# Fitting an antibody to a mixed polar and hydrophobic surface

How does a binder cover a surface where charged side chains, exposed backbone and hydrophobic patches lie side by side? Burying nonpolar groups is favorable, but polar groups that lose their water need new partners. Our target, a peptide ABC transporter permease from Alicyclobacillaceae (possibly just one domain of it), poses this problem to an antibody Fv. Every structure and outcome here is computed, and none is measured.

Target: MKIVYTCRYCKNLVGEIDGDGLSASVLGFTSLTPEERADIIYYDVTDQNLYVTTVCEYCESAIAKHPSLVLEKTPLQ

Starting design: VH: EVQLVESGGGLVQPGGSLRLSCAASGFTSSIYNIHWVRQAPGKGLEWVASILPVLGITSYADSVKGRFTISADTSKNTAYLQMNSLRAEDTAVYYCARDKPRSYSDGYGVGPLDYWGQGTLVTVSS VL: DIQMTQSPSSLSASVGDRVTITCRASQSIYFFLAWYQQKPGKAPKLLIYSASNLQSGVPSRFSGSRSGTDFTLTISSLQPEDFATYYCQQDLTSPYTFGQGTKVEIK

Computed backbone of the complex, before any changes:
Amino acid sequence: MKIVYTCRYCKNLVGEIDGDGLSASVLGFTSLTPEERADIIYYDVTDQNLYVTTVCEYCESAIAKHPSLVLEKTPLQ
Amino acid sequence: EVQLVESGGGLVQPGGSLRLSCAASGFTSSIYNIHWVRQAPGKGLEWVASILPVLGITSYADSVKGRFTISADTSKNTAYLQMNSLRAEDTAVYYCARDKPRSYSDGYGVGPLDYWGQGTLVTVSS
Amino acid sequence: DIQMTQSPSSLSASVGDRVTITCRASQSIYFFLAWYQQKPGKAPKLLIYSASNLQSGVPSRFSGSRSGTDFTLTISSLQPEDFATYYCQQDLTSPYTFGQGTKVEIK
Repeated sequence: MKIVYTCRYCKNLVGEIDGDGLSASVLGFTSLTPEERADIIYYDVTDQNLYVTTVCEYCESAIAKHPSLVLEKTPLQ
Repeated sequence: EVQLVESGGGLVQPGGSLRLSCAASGFTSSIYNIHWVRQAPGKGLEWVASILPVLGITSYADSVKGRFTISADTSKNTAYLQMNSLRAEDTAVYYCARDKPRSYSDGYGVGPLDYWGQGTLVTVSS
Repeated sequence: DIQMTQSPSSLSASVGDRVTITCRASQSIYFFLAWYQQKPGKAPKLLIYSASNLQSGVPSRFSGSRSGTDFTLTISSLQPEDFATYYCQQDLTSPYTFGQGTKVEIK
């Protein structure tokens, strides 16, 4: 099983890791609400990979400079 | 309703410049990736450039790097493609299209380029 | 850059036929593949995203599948309005390359 990370905003591949032997707790998923998990995480039964939405370092830096411009479309409000 | 309208196409000589506009309505374009995709007469689709206006993040195809600049004016809900040093092979219909930020909630997201404009023709010819 | 290779370049078919178009990525793109339909003089229209998901408003006769880096668009029973050119596109990472297209013509 691979865990595939893509950026929420620029949508580019961020990274991929081997997820074999990793738990939801180690990956940080247990602190998410059910709504947050559904928005951020998708398990594809066909390829048996886990797809995770994150914010890449470049987009995170840009958001820190202009936080009010991005909050208008915060998805889970 | 979601709409994208391209404008600014026309006839230009090689080495010339032209600025295309992509006016968006029915959604806030500043938080979407806005793409330019072109199609030469009788040919396939070629991705050209994209911008995420709120963050100023841009990407370009190698064929246009250094010659084209994508930008946006968020107050006008409009993206632009500044085309410099135009060549005959840049002759194409230029489309703009939107690409929603990634979310898995709504059937693991809306697909890329879900709405397109009707295109604007750029002809580079002496 | 990720190359997307479509086949065939064109095909002729009759109304009611099952049509299959393939697209191969030059490297893994996971499920990050979309299919578009384009009719002459019109902008492309999104049909399938994430390899197999139907865009809202697209008829259920369209379906997508994948096997590794091979992707397939299937039209189960071709209709008169389906004569068009079809493109795949990878949307994993920029540049977001398209396949060269497959023209579906009436026999």

Numbering runs sequentially along each chain, without an antibody numbering scheme. Binder residues are marked heavy or light, and all others belong to the target. Each variant is built on the running best, initially the starting design, and compared with it.

## Variant 1

Heavy V54→I lengthens a CDR-H2 side chain that rests against target L69. The variant ranks about level, so the running best stays. Isoleucine meets the same leucine, and its extra carbon apparently adds little.

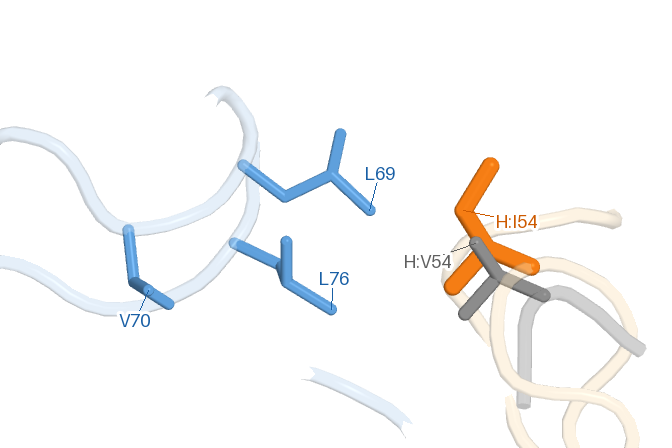
Heavy V54→I near target L69, V70 and L76, with the old side chain gray, the new one orange and target residues blue. Only one of the repeated predictions is pictured each time, with dashes for its possible hydrogen bonds; the text follows the consensus of the predictions, so the two can differ.

## Variant 2

In heavy D99→E + light Y30→V, the CDR-H3 aspartate forms a salt bridge with target K11. The CDR-L1 tyrosine covers V4, E16 and Y51 and hydrogen-bonds to E16.

The pair ranks far lower and is dropped. The model cannot place it reliably on the target. Glutamate keeps the charge but may overreach, while valine gives up a broad ring; either could be responsible.

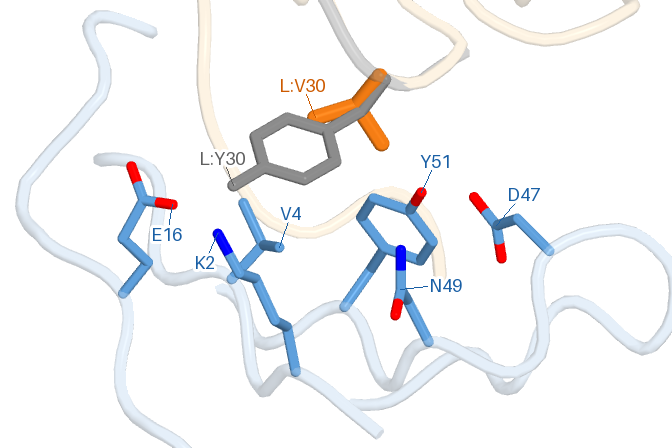
Light Y30→V, overlaid on the earlier pose, near target V4, E16 and Y51.

## Variant 3

Light F32→R replaces a CDR-L1 ring lying against target T6 and Y51. By the model, this variant is far less likely to bind, and it is discarded. No dependable pose emerges. Arginine probably fails to replace the ring's flat nonpolar face, and it brings positive charge near target K11.

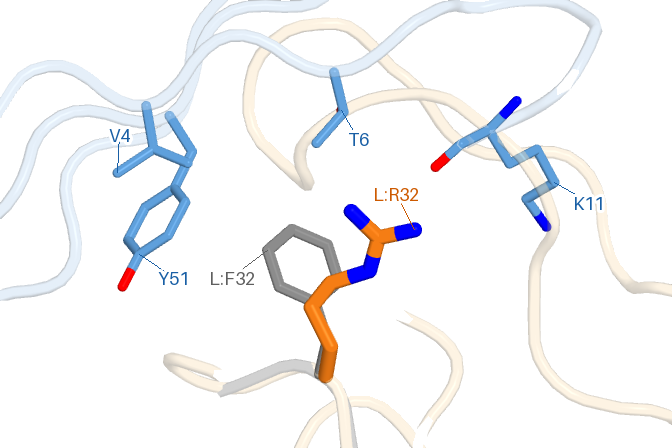
Light F32→R, overlaid on the earlier pose, near target T6, K11 and Y51.

## Variant 4

Heavy Y108→N + light F31→T removes two rings. The CDR-H3 tyrosine contacts target Y42, and the CDR-L1 phenylalanine contacts Y42, D44 and Y51.

The ranking hardly moves, and the running best stands. The asparagine has no lasting partner, and the threonine only grazes D44, D47 and Y51. Heavy R102 also no longer sits close to the like-charged K11. Either these rings contribute little or that relief offsets their loss.

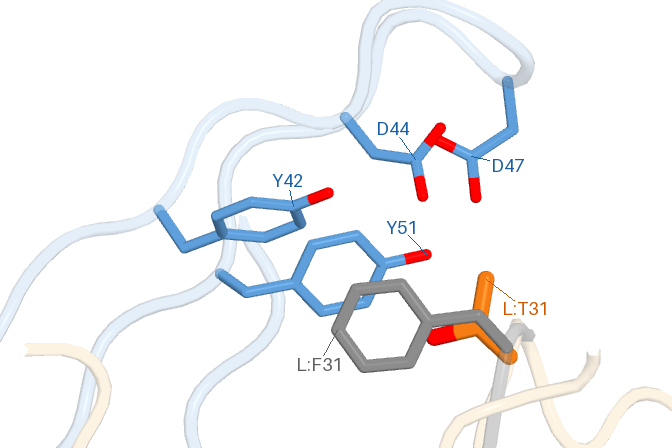
Light F31→T near target Y42, D44, D47 and Y51.

## Variant 5

Heavy D99→N + light F31→W neutralizes the partner of target K11 and enlarges the ring over Y42, D44 and Y51. The variant ranks far lower and is set aside. Its placement is uncertain. Loss of the salt bridge is a plausible cause, though tryptophan could also crowd its site.

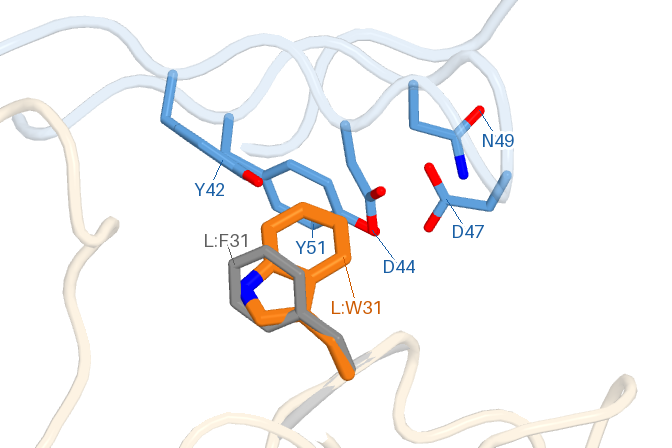
Light F31→W, overlaid on the earlier pose, near target Y42, D44 and Y51.

## Variant 6

Light Y30→F deletes the hydroxyl that hydrogen-bonds to target E16. The result is roughly a tie, leaving the running best in place. The ring still covers V4, E16 and Y51. The hydrogen bond seems dispensable, perhaps because water serves the glutamate equally well.

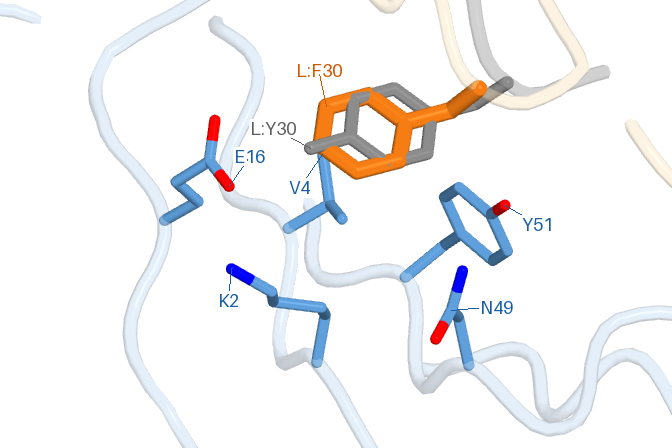
Light Y30→F near target V4, E16 and Y51.

## Variant 7

In heavy I31→Y + heavy I57→S, the first isoleucine, in CDR-H1, brushes target L69. The second, in CDR-H2, leans on Y58 and C59.

By the model, the variant is about as likely to bind as before, and it is not adopted. The tyrosine just reaches E72, while the serine keeps Y58 and loses C59. Neither isoleucine looks essential, although opposing effects could cancel.

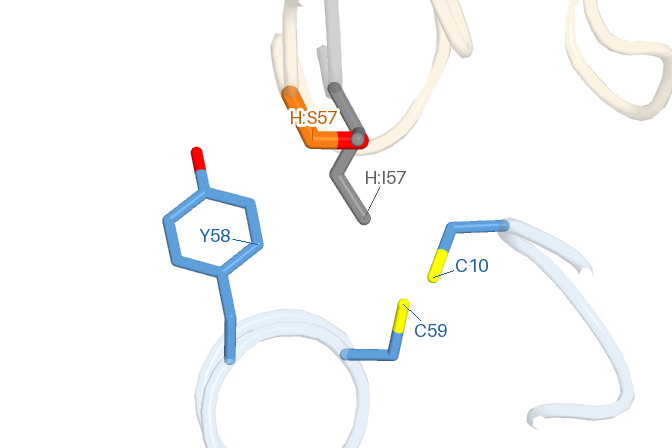
Heavy I57→S near target C10, Y58 and C59.

## Variant 8

Heavy D99→K + light Y30→H reverses the charge facing target K11 and puts a smaller, more polar ring over V4, E16 and Y51. This pair ranks far lower and is rejected. The model settles on no pose. Repulsion between the lysines is a natural explanation, but the histidine's share is unknown.

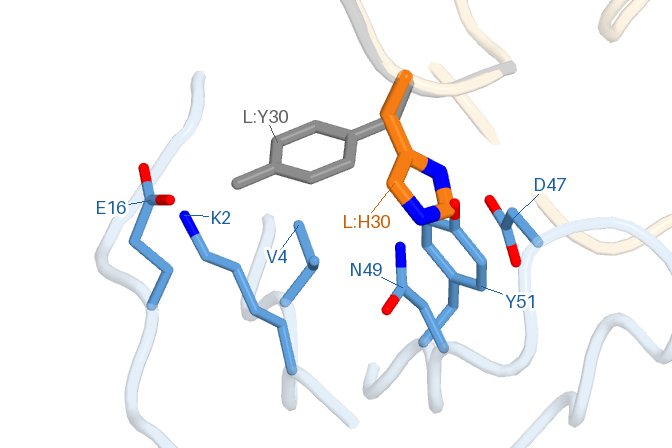
Light Y30→H, overlaid on the earlier pose, near target V4, E16 and Y51.

## Variant 9

Heavy D99→L + heavy Y108→N changes the salt-bridge partner of target K11 and the ring beside Y42. The ranking falls a long way, so neither mutation is kept. The complex cannot be modelled with confidence.

Because heavy Y108→N is tolerated in variant 4, suspicion falls on the leucine, which offers K11 no countercharge. Variants 2, 5, 8 and 9 together suggest that both the charge and the length of heavy D99 matter, though none changes it alone.

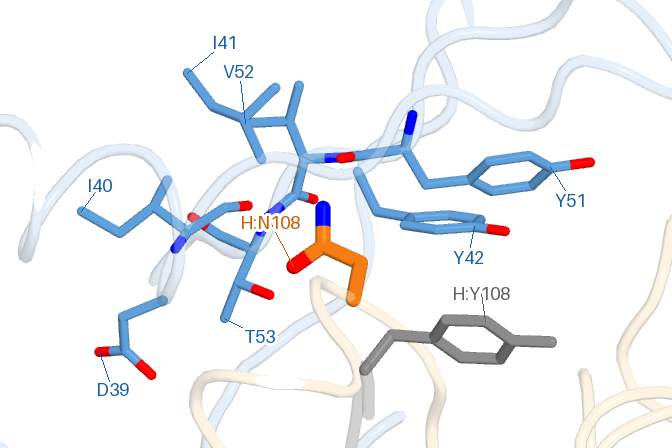
Heavy Y108→N, overlaid on the earlier pose, near target I41, Y42 and Y51.

## Variant 10

Heavy L55→F + light T93→H alters two separate patches. The CDR-H2 leucine nestles among target Y9, C59, A62 and I63, while the CDR-L3 threonine skims N12.

The variant ranks higher and becomes the running best. Phenylalanine keeps the leucine's partners and reaches V70, and histidine lies against N12 and L13. Both larger side chains plausibly bury more surface, so the credit cannot be divided.

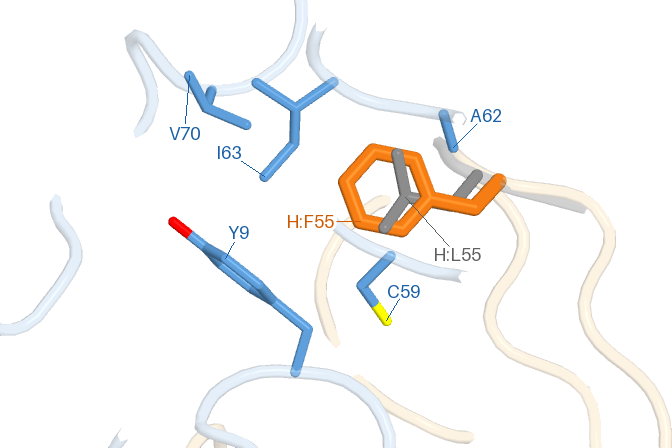
Heavy L55→F among target Y9, C59, A62, I63 and V70.

## Variant 11

Light Y30→W enlarges the ring that covers target V4 and Y51 and hydrogen-bonds to E16. The ranking is essentially unchanged, and variant 10 remains the running best. Tryptophan loses the hydrogen bond but extends to K2 and N49. A longer list of contacts need not mean stronger predicted binding.

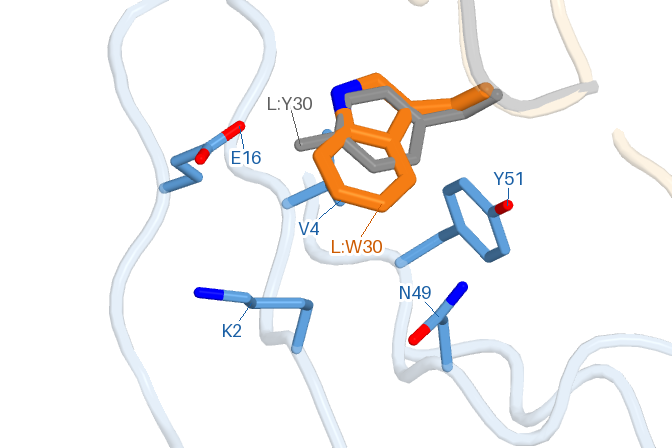
Light Y30→W near target K2, V4, E16, N49 and Y51.

## Variant 12

Light H93→F + light S94→T changes neighbors in CDR-L3. The histidine touches target N12 and L13, and the serine hydrogen-bonds to N12 through its backbone.

By the model, this variant is more likely to bind, and it takes over as the running best. Threonine keeps the backbone bond and adds one from its side chain to N12, while phenylalanine contacts N12 but not L13. Elsewhere, light Y96 loses its hydrogen bond to N12, and heavy F55 loses touch with A62. Threonine's branched side chain may hold its hydroxyl in a better position, but the two mutations are not tested separately.

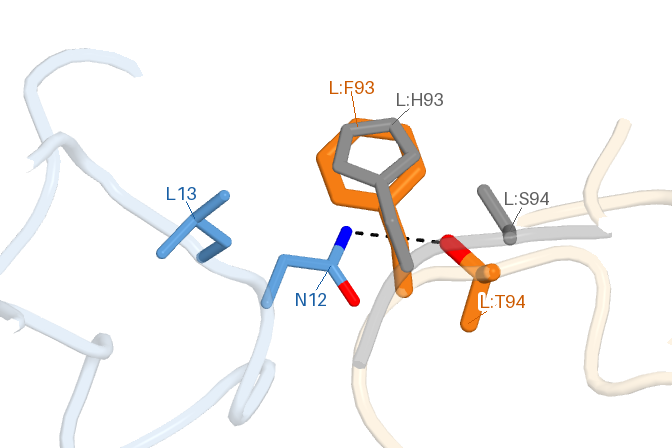
Light H93→F + light S94→T beside target N12 and L13.

## Variant 13

Light Y96→K replaces a CDR-L3 tyrosine that now makes only glancing contact with target C10 and K11. It ranks higher, giving a new running best.

The lysine hydrogen-bonds to the C10 backbone and to N12, probably because its flexible chain can reach acceptors that the rigid tyrosine now misses. The surroundings shift too. Light D91 gains a salt bridge with K11, light F93 meets L13 and heavy P101 meets Y9, while heavy I57 leaves Y58 and A62 and heavy R102 leaves T53. The gain belongs to one mutation but may work through this wider rearrangement.

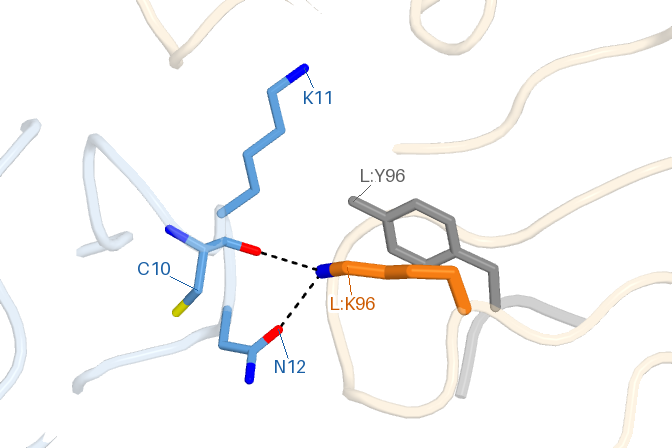
Light Y96→K beside target C10, K11 and N12.

## Variant 14

Heavy F55→L + light F32→I swaps two rings for aliphatic side chains. The heavy ring currently contacts target Y9 and I63, and the light ring T6 and Y51.

The pair ranks lower and is not kept. Leucine preserves its predecessor's contacts, whereas isoleucine loses its hold on the target. Together with variant 3, this points to a need for the ring at light 32, although the leucine may contribute.

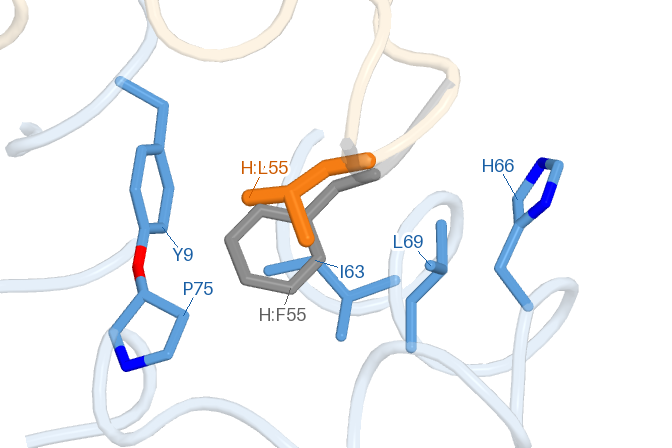
Heavy F55→L near target Y9, I63 and H66.

## Variant 15

In heavy V54→N + heavy G56→S, both in CDR-H2, the valine's backbone now hydrogen-bonds to target H66, and the glycine lightly touches A62 and H66.

By the model, binding becomes far less likely, so variant 13 stays. No trustworthy pose results, and contacts cannot explain the drop. The loop may need glycine's backbone freedom, or a nonpolar residue at heavy 54.

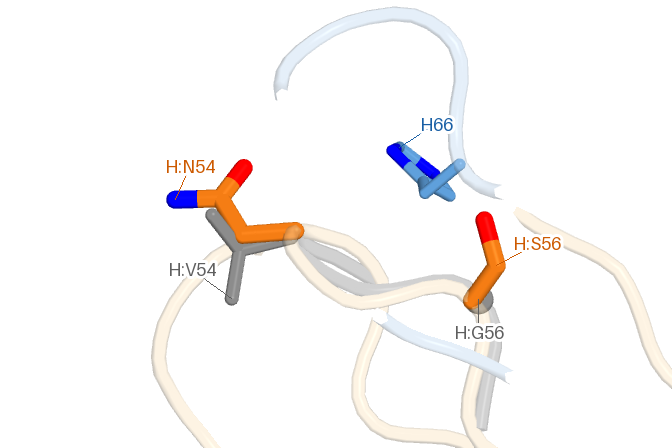
Heavy V54→N + heavy G56→S, overlaid on the earlier pose, near target H66.

## Variant 16

Heavy P101→I + heavy G107→A changes CDR-H3, where the proline sits against target R8 and Y9 and the glycine has no persistent target partner.

This variant ranks far lower and is abandoned. Its position on the target is unresolved. Proline restricts a backbone and glycine permits unusual turns, so either mutation could reshape the loop.

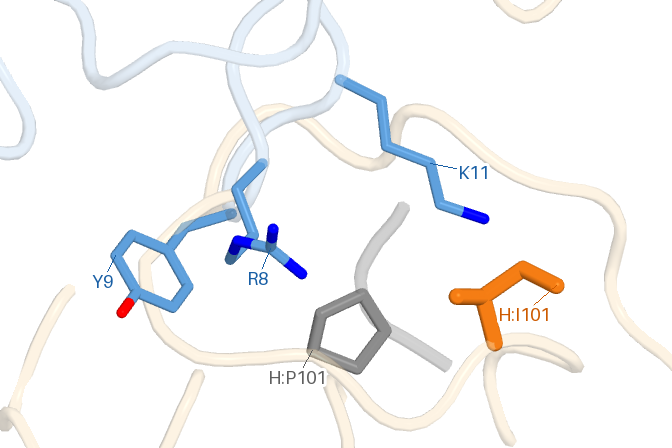
Heavy P101→I, overlaid on the earlier pose, near target R8, Y9 and K11.

## Variant 17

Heavy S103→Y + light F93→M replaces a CDR-H3 serine that hydrogen-bonds to target D39 and a ring that contacts L13.

The variant ranks far lower, and the running best holds. The model finds no convincing arrangement. Tyrosine may be too bulky for the serine's place, but an effect of methionine cannot be excluded.

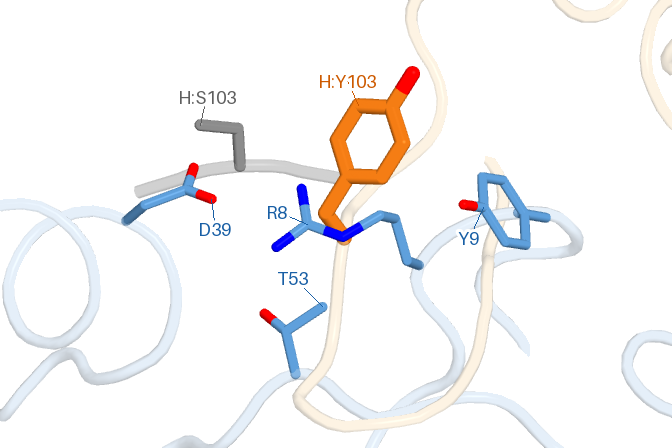
Heavy S103→Y, overlaid on the earlier pose, near target R8, Y9, D39 and T53.

## The overall best

Variant 13 is the best design. It ranks far higher than the start and has a confidently predicted interface. Its net mutations are heavy L55→F + light T93→F + light S94→T + light Y96→K.

Final design: VH: EVQLVESGGGLVQPGGSLRLSCAASGFTSSIYNIHWVRQAPGKGLEWVASILPVFGITSYADSVKGRFTISADTSKNTAYLQMNSLRAEDTAVYYCARDKPRSYSDGYGVGPLDYWGQGTLVTVSS VL: DIQMTQSPSSLSASVGDRVTITCRASQSIYFFLAWYQQKPGKAPKLLIYSASNLQSGVPSRFSGSRSGTDFTLTISSLQPEDFATYYCQQDLFTPKTFGQGTKVEIK

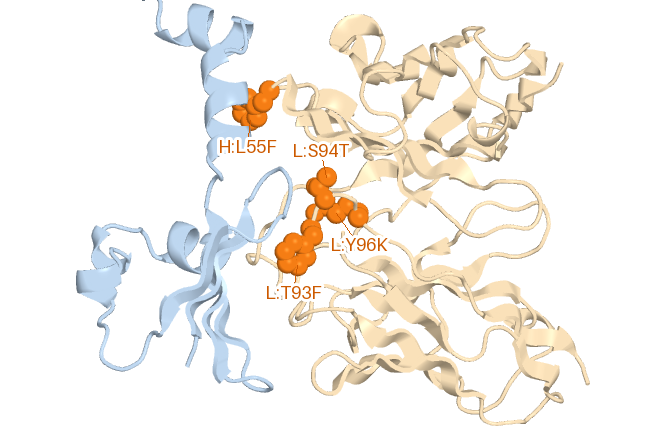
The whole final complex, with the target pale blue, the binder pale orange and side chains that differ from the start as orange spheres.

## What this target wants

The predictions favor a close polar fit around the target loop from R8 to L13. Aspartate at heavy 99, joined by light D91, pairs with K11. Lysine at light 96 hydrogen-bonds to the C10 backbone and N12, and threonine at light 94 also engages N12. Heavy R102, Y104 and S105 tie CDR-H3 to the target backbone, though their importance is untested.

Around this center, the model favors phenylalanine at light 32 against T6 and Y51. The best design also has rings at heavy 55, against Y9 and I63, and at light 93, against L13, each introduced alongside another mutation. Light 30 accepts tyrosine, phenylalanine or tryptophan, while light 31, heavy 57 and heavy 108 appear to tolerate smaller polar residues.

The clearest predicted liability is arginine at light 32. Paired mutations also argue against replacing heavy D99, adding bulk at heavy S103, or disturbing the residues likely to shape the loops: heavy G56, P101 and G107.